User: A tryptophan sits on a beta strand of small ribosomal subunit protein bS6 from Dictyoglomus turgidum, and this antibody Fv is modelled against the surface around it. How do the two meet?

Target: MRKYEIMCLISPELSEEDFKTLYEGIQQDIQNLGGEVQNVDVWGKRTLAYPVKKFTEGYYVVMNFLFPQTQLPEFERRLKLREKLLRYMITLLEKEE

Starting design: VH: QVQLQQSGPRLVRPSQTLSLTCAISGDSITNYIVFGSWIRQSPSRGLEWLGRTLLGGSSSNDYAVSVKSRITVNPDTSRNQFTLQLNSVTPEDTALYYCARGPLGFSSFGIILDYWGQGTLVTVSS VL: QSALTQPASVSGSPGQSITISCTGTSSDIGSYDFVSWYQQHPDKAPKVLLYEVSKRPSGVSSRFSGSKSGNTASLTISGLQAEDQADYHCSSLRGIRRQVFGGGTKLTVL

Backbone model:
Amino acid sequence: MRKYEIMCLISPELSEEDFKTLYEGIQQDIQNLGGEVQNVDVWGKRTLAYPVKKFTEGYYVVMNFLFPQTQLPEFERRLKLREKLLRYMITLLEKEE
Amino acid sequence: QVQLQQSGPRLVRPSQTLSLTCAISGDSITNYIVFGSWIRQSPSRGLEWLGRTLLGGSSSNDYAVSVKSRITVNPDTSRNQFTLQLNSVTPEDTALYYCARGPLGFSSFGIILDYWGQGTLVTVSS
Amino acid sequence: QSALTQPASVSGSPGQSITISCTGTSSDIGSYDFVSWYQQHPDKAPKVLLYEVSKRPSGVSSRFSGSKSGNTASLTISGLQAEDQADYHCSSLRGIRRQVFGGGTKLTVL
């Protein structure tokens, strides 16, 4: 198990309720693939400094989680199926985090 | 257009709390993913990032490991400001303290410290 | 101790090109494009020159360029001018929540 961080930019077209359903679905995927969500930091819907896929705003959420490295390809496959997940970035954290 | 103005005491006694304020003018902090950050500089250590707070909306704070037990950074959205409190200071906390702001562009993946305050030299001594 | 390693000083003559290195690890420079560069004149606050390795904010001269290879980022200043004499700082992220800086490089224009 290693420590990861994911930042998600989610379509502003979603209601706040649907935004929550989406990022909770990502948490469920983490858990179902043998991980443990340690923190969820919802930044909310914000104006972007410059457009992403022609949107000028979007929802942000950042999650920190423990996860088996061997399952990352499957997790990313599931993330890419989420049409309203506009971008994401997964970073491996060093132990001093 | 955007300007950051720092205020706070320049002399602090050991074991007390260092408190600084950074006021932002020329832009509203409620509309962007923007962080208020504190960075300090000394001849022996160069620039050292201390921590940040998300400006406007939900509270989100991140701190450097070296000061995490002693630092608090708070937004004050109503005054378009953010603050630094560093508890239990020692002479090793003597430095030139900067505030900076940094928008997050998702496609940029980085925090750009695009505007900096003028700096406040804080001396910690008896 | 800085998280990123820069040379303490570099020098060059007007009109020359110089390069300042910034070396880290795969977790801050190698795997991600988080590198930014800041110029600091004496008694002044730092000013952003580059972000995302090589991108320039509006108003920054095209004489400043950036690149990276492996775990090392580079700032190149072409057509060196007297006003380029300053300290230069590299920075990156570890994750998206923690920022780190290099030790800084003093550029002397001869």
């Amino acid at each position: 198990m290693r420590k990861y961080e994911i930042m998600c930019l989610i379509s502003p077209e979603l209601s706040e309720e649907d935004f929550k359903t989406l990022y909770e679905g990502i948490q469920q995927d983490i858990q179902n693939l043998g991980g443990e969500v340690q923190n969820v930091d919802v930044w909310g819907k914000r104006t972007l400094a410059y457009p992403v896929k022609k949107f000028t705003e979007g929802y942000y959420v950042v999650m920190n989680f423990l996860f088996p490295q061997t399952q990352l390809p499957e997790f990313e496959r599931r993330l890419k199926l989420r049409e309203k997940l506009l971008r994401y970035m997964i970073t491996l954290l060093e132990k001093e985090e | 257009q955007v300007q950051l103005q720092q205020s706070g005491p320049r002399l602090v006694r050991p074991s007390q709390t260092l408190s600084l304020t950074c006021a932002i003018s020329g832009d509203s902090i409620t509309n962007y993913i923007v962080f208020g950050s504190w960075i300090r500089q000394s001849p022996s250590r160069g620039l050292e990032w201390l921590g940040r707070t998300l400006l406007g909306g939900s509270s989100s704070n991140d701190y450097a490991v070296s000061v995490k037990s002693r630092i608090t950074v708070n937004p004050d959205t109503s005054r378009n400001q953010f603050t630094l409190q560093l508890n239990s200071v020692t002479p090793e906390d003597t430095a030139l303290y900067y505030c900076a702001r940094g928008p997050l562009g998702f496609s940029s993946f980085g925090i750009i410290l695009d505007y900096w305050g003028q700096g406040t030299l804080v001396t910690v001594s008896s | 101790q800085s998280a990123l390693t820069q040379p303490a000083s570099v020098s060059g003559s007007p009109g020359q090109s110089i390069t300042i290195s910034c070396t880290g690890t795969s977790s801050d420079i190698g795997s991600y494009d988080f590198v930014s560069w800041y110029q600091q004149h004496p008694d002044k606050a730092p000013k952003v020159l580059l972000y995302e390795v090589s991108k320039r904010p509006s108003g920054v001269s095209s004489r400043f360029s950036g690149s990276k290879s492996g775990n090392t980022a580079s700032l190149t200043i072409s057509g060196l001018q007297a006003e380029d004499q300053a300290d230069y700082h590299c920075s990156s992220l570890r994750g998206i929540r923690r920022q780190v800086f290099g030790g800084g490089t003093k550029l002397t224009v001869l």

Reply: That tryptophan, target Trp43, lies against heavy Ile33, Phe35 and Leu54. Heavy CDR3 and the light chain cover target Met7 and Met89, while light Arg97 pairs with target Glu5 and Asp41. Numbering is sequential along each chain, with no antibody scheme. All structures and effects here are computed predictions, and real binding may differ.

User: Would heavy Leu54Gln hurt how the binder sticks?

Reply: Yes, it's predicted to hurt. The CDR2 leucine rests on target Trp43, and with glutamine the binder has no reliable placement. A polar amide is probably a poorer partner for the indole ring. The starting design remains the reference, the best so far, on which each round builds.

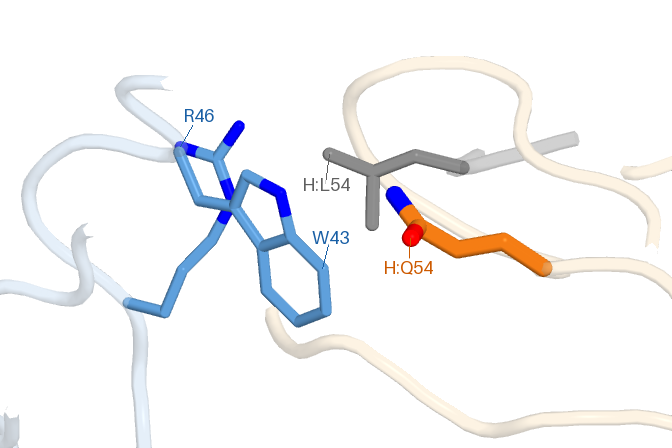
Heavy Leu54Gln beside target Trp43 and Arg46, with the old side chain gray, the new one orange and target residues blue. Only one of the repeated predictions is pictured each time, with dashes for its possible hydrogen bonds; the discussion ignores those that don't recur across predictions.

User: Is the version with heavy Leu55Glu, Ser60Trp and Phe109Ser plus light Arg97Thr a better binder than the reference?

Reply: No, it's predicted to be poorer. In the reference, heavy Ser60 hydrogen-bonds to target Asp41 and Trp43, heavy Phe109 covers target Arg87 and Met89, and light Arg97 makes two salt bridges. The variant's pose is uncertain, and any of these replacements could be responsible.

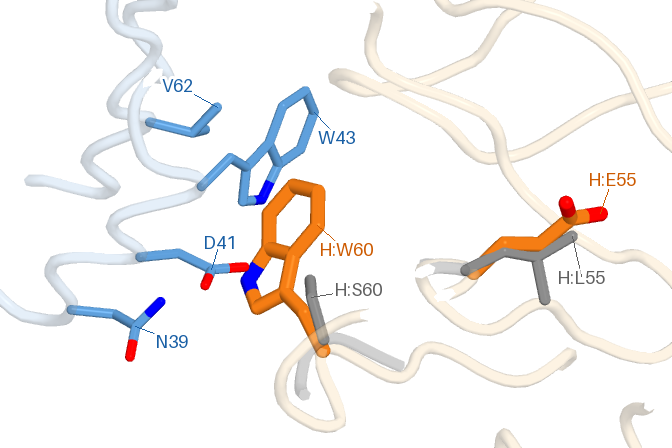
Heavy Ser60Trp and Leu55Glu laid onto the reference pose, near target Asp41, Trp43 and Val62.

User: Determine whether binding rises after heavy Phe106Tyr with light Arg94Leu.

Reply: No, predicted binding falls. Heavy Phe106 contacts target Leu9, Tyr60 and Arg87, whereas the tyrosine lies on target Tyr50 in a shifted pose. Light Arg94 skims target Glu94, Glu96 and Glu97, and leucine makes no lasting contact. The shift or the lost positive charge may matter, but this round cannot separate them.

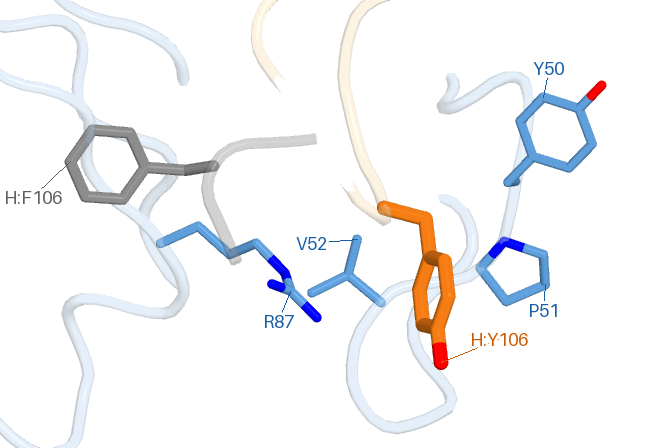
Heavy Phe106Tyr near target Tyr50 and Arg87, with the old binder laid onto the new pose.

User: What happens to binding if we go with heavy Gly105Ser?

Reply: Nothing really; it's predicted to be roughly unchanged. Neither residue holds a steady contact with the target, so this spot in CDR3 seems to have room for a small side chain. The reference keeps glycine.

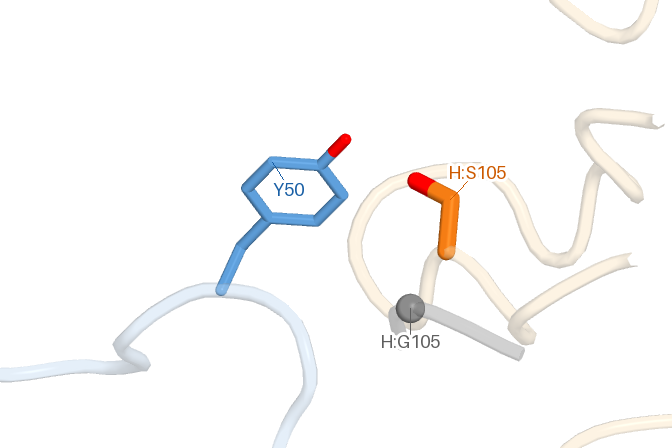
Heavy Gly105Ser near target Tyr50.

User: True or false: heavy Tyr32Asp, Leu55Asn and Phe109Tyr with light Ser27His would boost affinity.

Reply: False; predicted affinity goes down. The changes affect heavy Tyr32 on target Thr47, heavy Phe109 on target Arg87 and Met89, and the hydrogen bond from light Ser27 to target Glu94. No dependable pose emerges to show which matters.

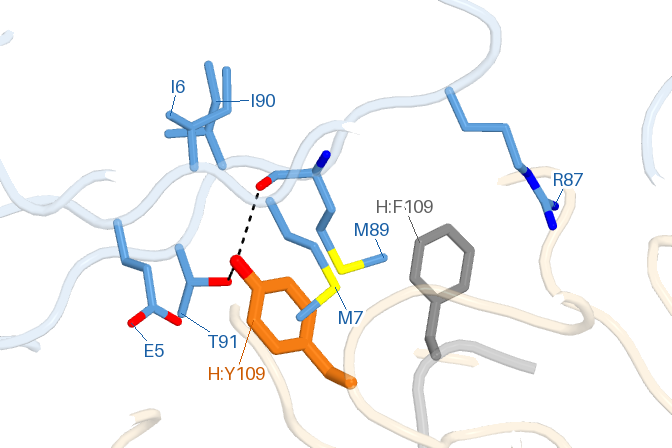
Heavy Phe109Tyr among target Met7, Arg87 and Met89.

User: What is the predicted consequence of heavy Phe35His, Gly57Glu and Ser107Asn with light Tyr32Phe?

Reply: Decline, and a large one. Histidine puts a more polar ring where heavy Phe35 meets target Trp43, and phenylalanine lacks the hydroxyl that light Tyr32 offers the backbone of target Leu92. Heavy Gly57 and Ser107 only graze the target. With the new pose unresolved, the cause stays open.

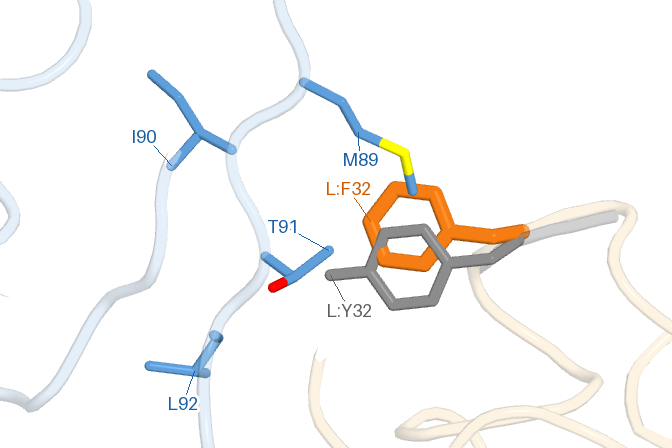
Light Tyr32Phe laid onto the reference pose, near target Met89, Thr91 and Leu92.

User: Would heavy Ser58Gln with light Arg98Lys hurt binding?

Reply: Yes, it's expected to hurt. Heavy Ser58 brushes target Val42 and Arg46, and light Arg98 forms a salt bridge with target Glu97. The variant cannot be placed reliably. Lysine keeps the charge, so its different geometry or the glutamine's extra bulk may be the cost.

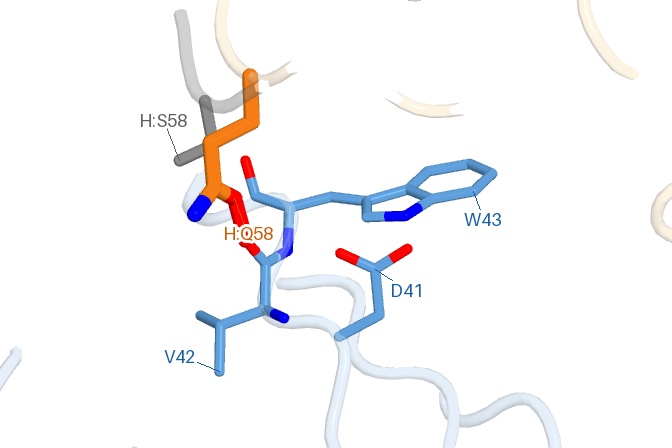
Heavy Ser58Gln near target Asp41, Val42 and Trp43.

User: Do heavy Phe35Ile, Phe106Tyr and Ser107Trp with light Phe34Leu make a better binder?

Reply: No, a poorer one is predicted. Heavy Phe35 on target Trp43 and light Phe34 on target Met89 both lose their rings, while heavy CDR3 gains bulk. That could spoil the fit, though there is no trustworthy pose to confirm it.

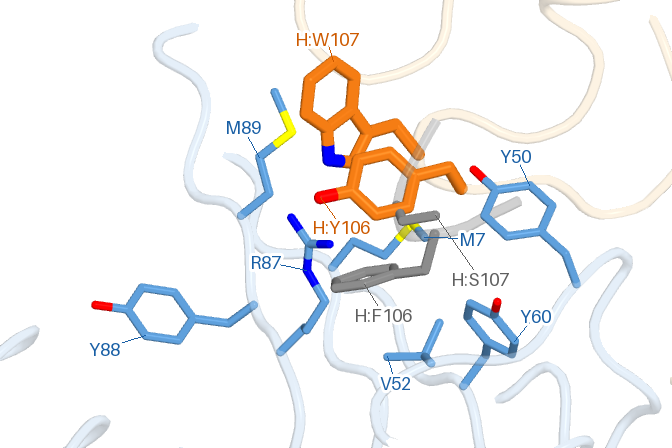
Heavy Phe106Tyr and Ser107Trp laid onto the reference pose, near target Tyr50, Tyr60 and Arg87.

User: Determine whether binding rises after heavy Gly57Trp and Gly105Thr.

Reply: No, it's predicted to fall sharply. Heavy Gly57 only just reaches target Arg46, heavy Gly105 has no steady partner, and the variant finds no settled pose. Lost contacts don't explain this. Since heavy position 105 tolerates serine, the bulky tryptophan or branched threonine may distort a loop.

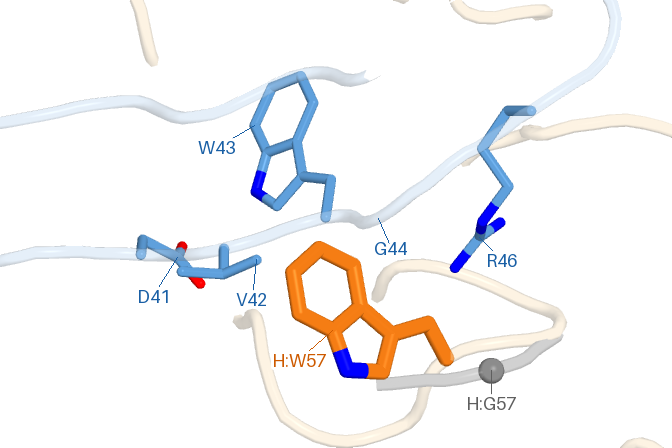
Heavy Gly57Trp laid onto the reference pose, near target Trp43 and Arg46.

User: What happens with heavy Pro103Val?

Reply: Predicted binding improves greatly, and this becomes the reference. The proline grazes target Ala49, and valine has no steady target contact. Elsewhere, light Arg97 shifts its packing from target Glu5 to Asn64. These contacts hardly explain the gain; removing proline's backbone constraint may let heavy CDR3 settle more favorably.

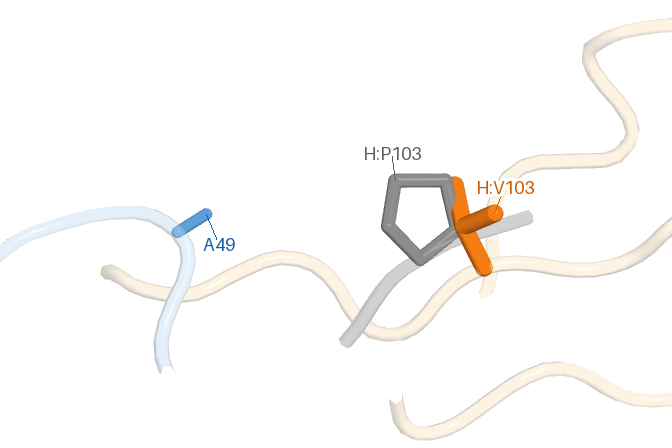
Heavy Pro103Val near target Ala49.

User: True or false: heavy Tyr32Val would boost affinity.

Reply: False; predicted affinity stays level. Both side chains rest on target Thr47, suggesting that this contact needs no aromatic ring. Light Ile96 also picks up target Trp43, without evident benefit. The reference keeps tyrosine.

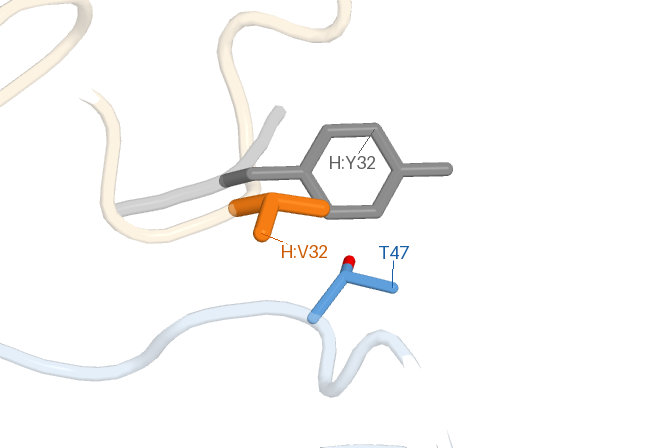
Heavy Tyr32Val beside target Thr47.

User: Sum up the expected effect of light Arg97Ala and Arg98Glu.

Reply: Steep decline. Light Arg97 bridges target Glu5 and Asp41 and hydrogen-bonds to target Asn64, while alanine scarcely reaches Glu5. Light Arg98 sits near target Glu96 and Glu97, where glutamate holds no contact. Removing two positive charges and adding a negative one probably suits this acidic patch badly, though each change's share is unknown.

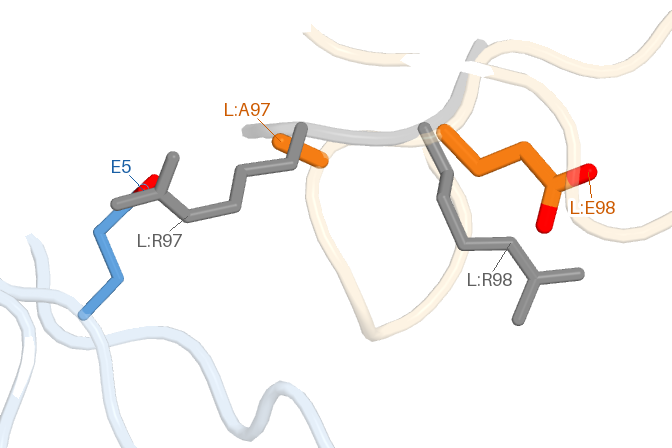
Light Arg97Ala and Arg98Glu near target Glu5, with the old binder laid onto the new pose.

User: Would heavy Ser59Asp hurt binding?

Reply: No, no real effect is predicted. Either residue makes only glancing contact with target Asp41, perhaps too little for the like charges to matter. Heavy Phe109 slips off target Arg87 without apparent cost. The reference stands.

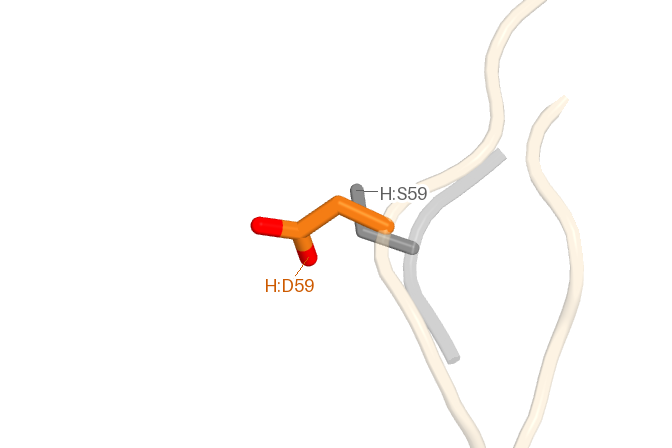
Heavy Ser59Asp, with no target residue close enough to be drawn.

User: Is the version with heavy Tyr32Arg and Ser107Gln a better binder?

Reply: Yes, it's predicted to be better, and both changes join heavy Val103 in the reference. The arginine keeps the contact with target Thr47 and extends to Ala49. The glutamine makes a backbone hydrogen bond with target Arg87, which serine only brushes. Either added contact could account for the gain.

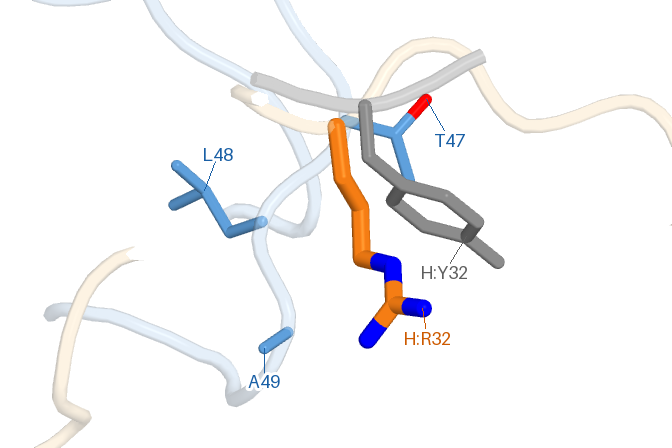
Heavy Tyr32Arg along target Thr47, Leu48 and Ala49.

User: Determine whether binding rises after heavy Gly56Tyr and Phe106Tyr with light Ile96Leu and Gln99Thr.

Reply: Yes, predicted binding rises, and all four enter the reference. Light Leu96 keeps target Glu5 and Met7 and trades Val62 for Met89 and Thr91, perhaps because its branch lies farther from the backbone. Heavy position 106, already against target Tyr50 in the previous reference, adds a backbone hydrogen bond to it. Heavy Tyr56 gains a backbone bond to target Arg46 as heavy Leu55 loses one, and light position 99 stays out of contact. No change earns sole credit, especially as heavy Phe106Tyr also appears in two losing rounds.

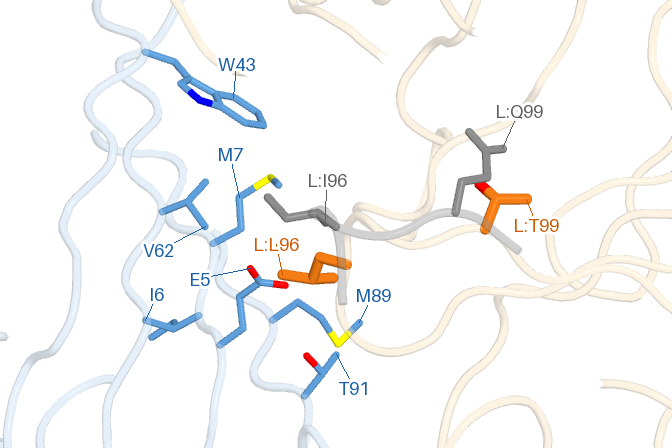
Light Ile96Leu and Gln99Thr with target Glu5, Met7, Met89 and Thr91.

User: What happens if we go with heavy Ile33Leu, Leu104Ile and Tyr106Trp plus light Arg97Gly?

Reply: Predicted binding gets much weaker. Glycine loses both salt bridges and the hydrogen bond of light Arg97. Heavy position 33 loses target Arg46, heavy 104 moves from target Tyr60 to Met7, and heavy 106 gives up its bond to target Tyr50. The arginine is a plausible cause, since every variant lacking it fares worse, but it is never changed alone.

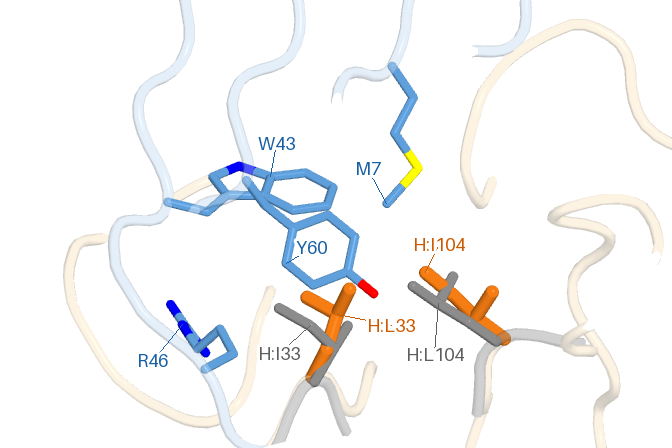
Heavy Ile33Leu and Leu104Ile among target Met7, Trp43, Arg46 and Tyr60.

User: True or false: heavy Ile33Arg with light Tyr32Thr would boost affinity.

Reply: False; computed affinity stays level, so the reference holds. Heavy position 33 leaves target Trp43, Arg46 and Tyr60 for Thr47 and Ala49. Light position 32 loses target Thr91 and the bond to Leu92. New contacts, including a backbone hydrogen bond from heavy Ser108 to target Tyr60, may compensate.

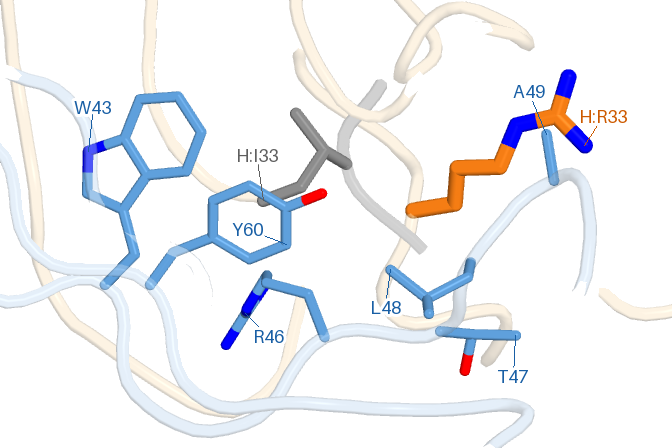
Heavy Ile33Arg near target Trp43, Thr47, Ala49 and Tyr60.

User: Briefly, what is predicted for light Tyr32Leu, Phe34His, Gly95Ser and Leu96Val?

Reply: Marked decline. The shorter light Val96 no longer reaches target Met89 or Thr91, light Leu32 loses the bond to target Leu92, and light position 34 moves from target Thr91 to Met89. Light position 95 stays peripheral, while light Arg97 loses its bond to target Asn64. Several losses probably add up.

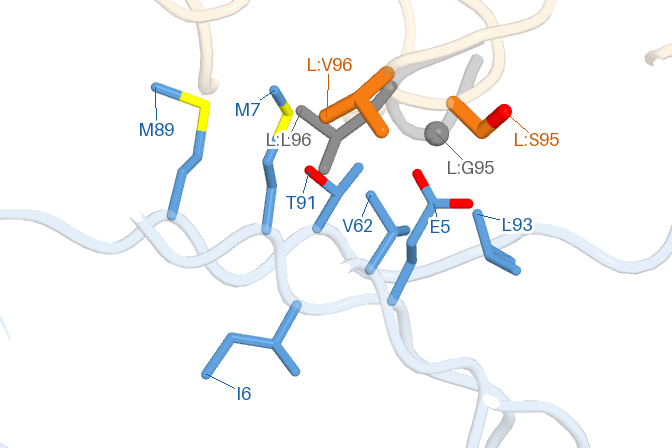
Light Leu96Val and Gly95Ser near target Glu5, Met7, Met89 and Thr91.

User: Which design comes out best, and what does this target want?

Reply: The best carries heavy Tyr32Arg, Gly56Tyr, Pro103Val, Phe106Tyr and Ser107Gln with light Ile96Leu and Gln99Thr. It is predicted to bind far better than the start.

Final design: VH: QVQLQQSGPRLVRPSQTLSLTCAISGDSITNRIVFGSWIRQSPSRGLEWLGRTLLYGSSSNDYAVSVKSRITVNPDTSRNQFTLQLNSVTPEDTALYYCARGVLGYQSFGIILDYWGQGTLVTVSS VL: QSALTQPASVSGSPGQSITISCTGTSSDIGSYDFVSWYQQHPDKAPKVLLYEVSKRPSGVSSRFSGSKSGNTASLTISGLQAEDQADYHCSSLRGLRRTVFGGGTKLTVL

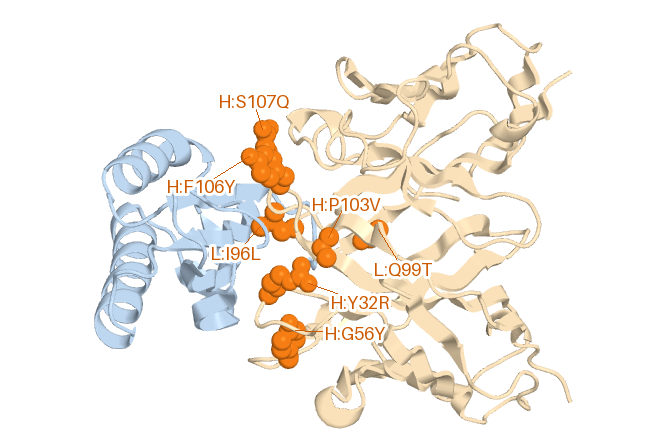
The final complex, with the target pale blue, the binder pale orange and side chains that differ from the start as orange spheres.

The predictions favor nonpolar cover for the target's strands: heavy Phe35 and Leu54 on target Trp43, heavy Leu104 on target Tyr60, and heavy Phe109 and light Leu96 on target Met7 and Met89. They favor arginine at light 97 and 98, facing target Glu5, Asp41 and Glu97. Valine in place of proline at heavy 103 is the only gain traced to a single change. Heavy Arg32 on target Thr47 and heavy Tyr106 on target Tyr50 are supported only in combinations.

There is some latitude at heavy 32 and 59, and heavy Ile33 and light Tyr32 can be replaced together as contacts rearrange. The predictions argue against polar glutamine at heavy 54 and, less certainly because the changes come in groups, against removing the light CDR3 arginines, shortening light Leu96, replacing heavy Phe35 or Phe109, or putting a large side chain at heavy Gly57.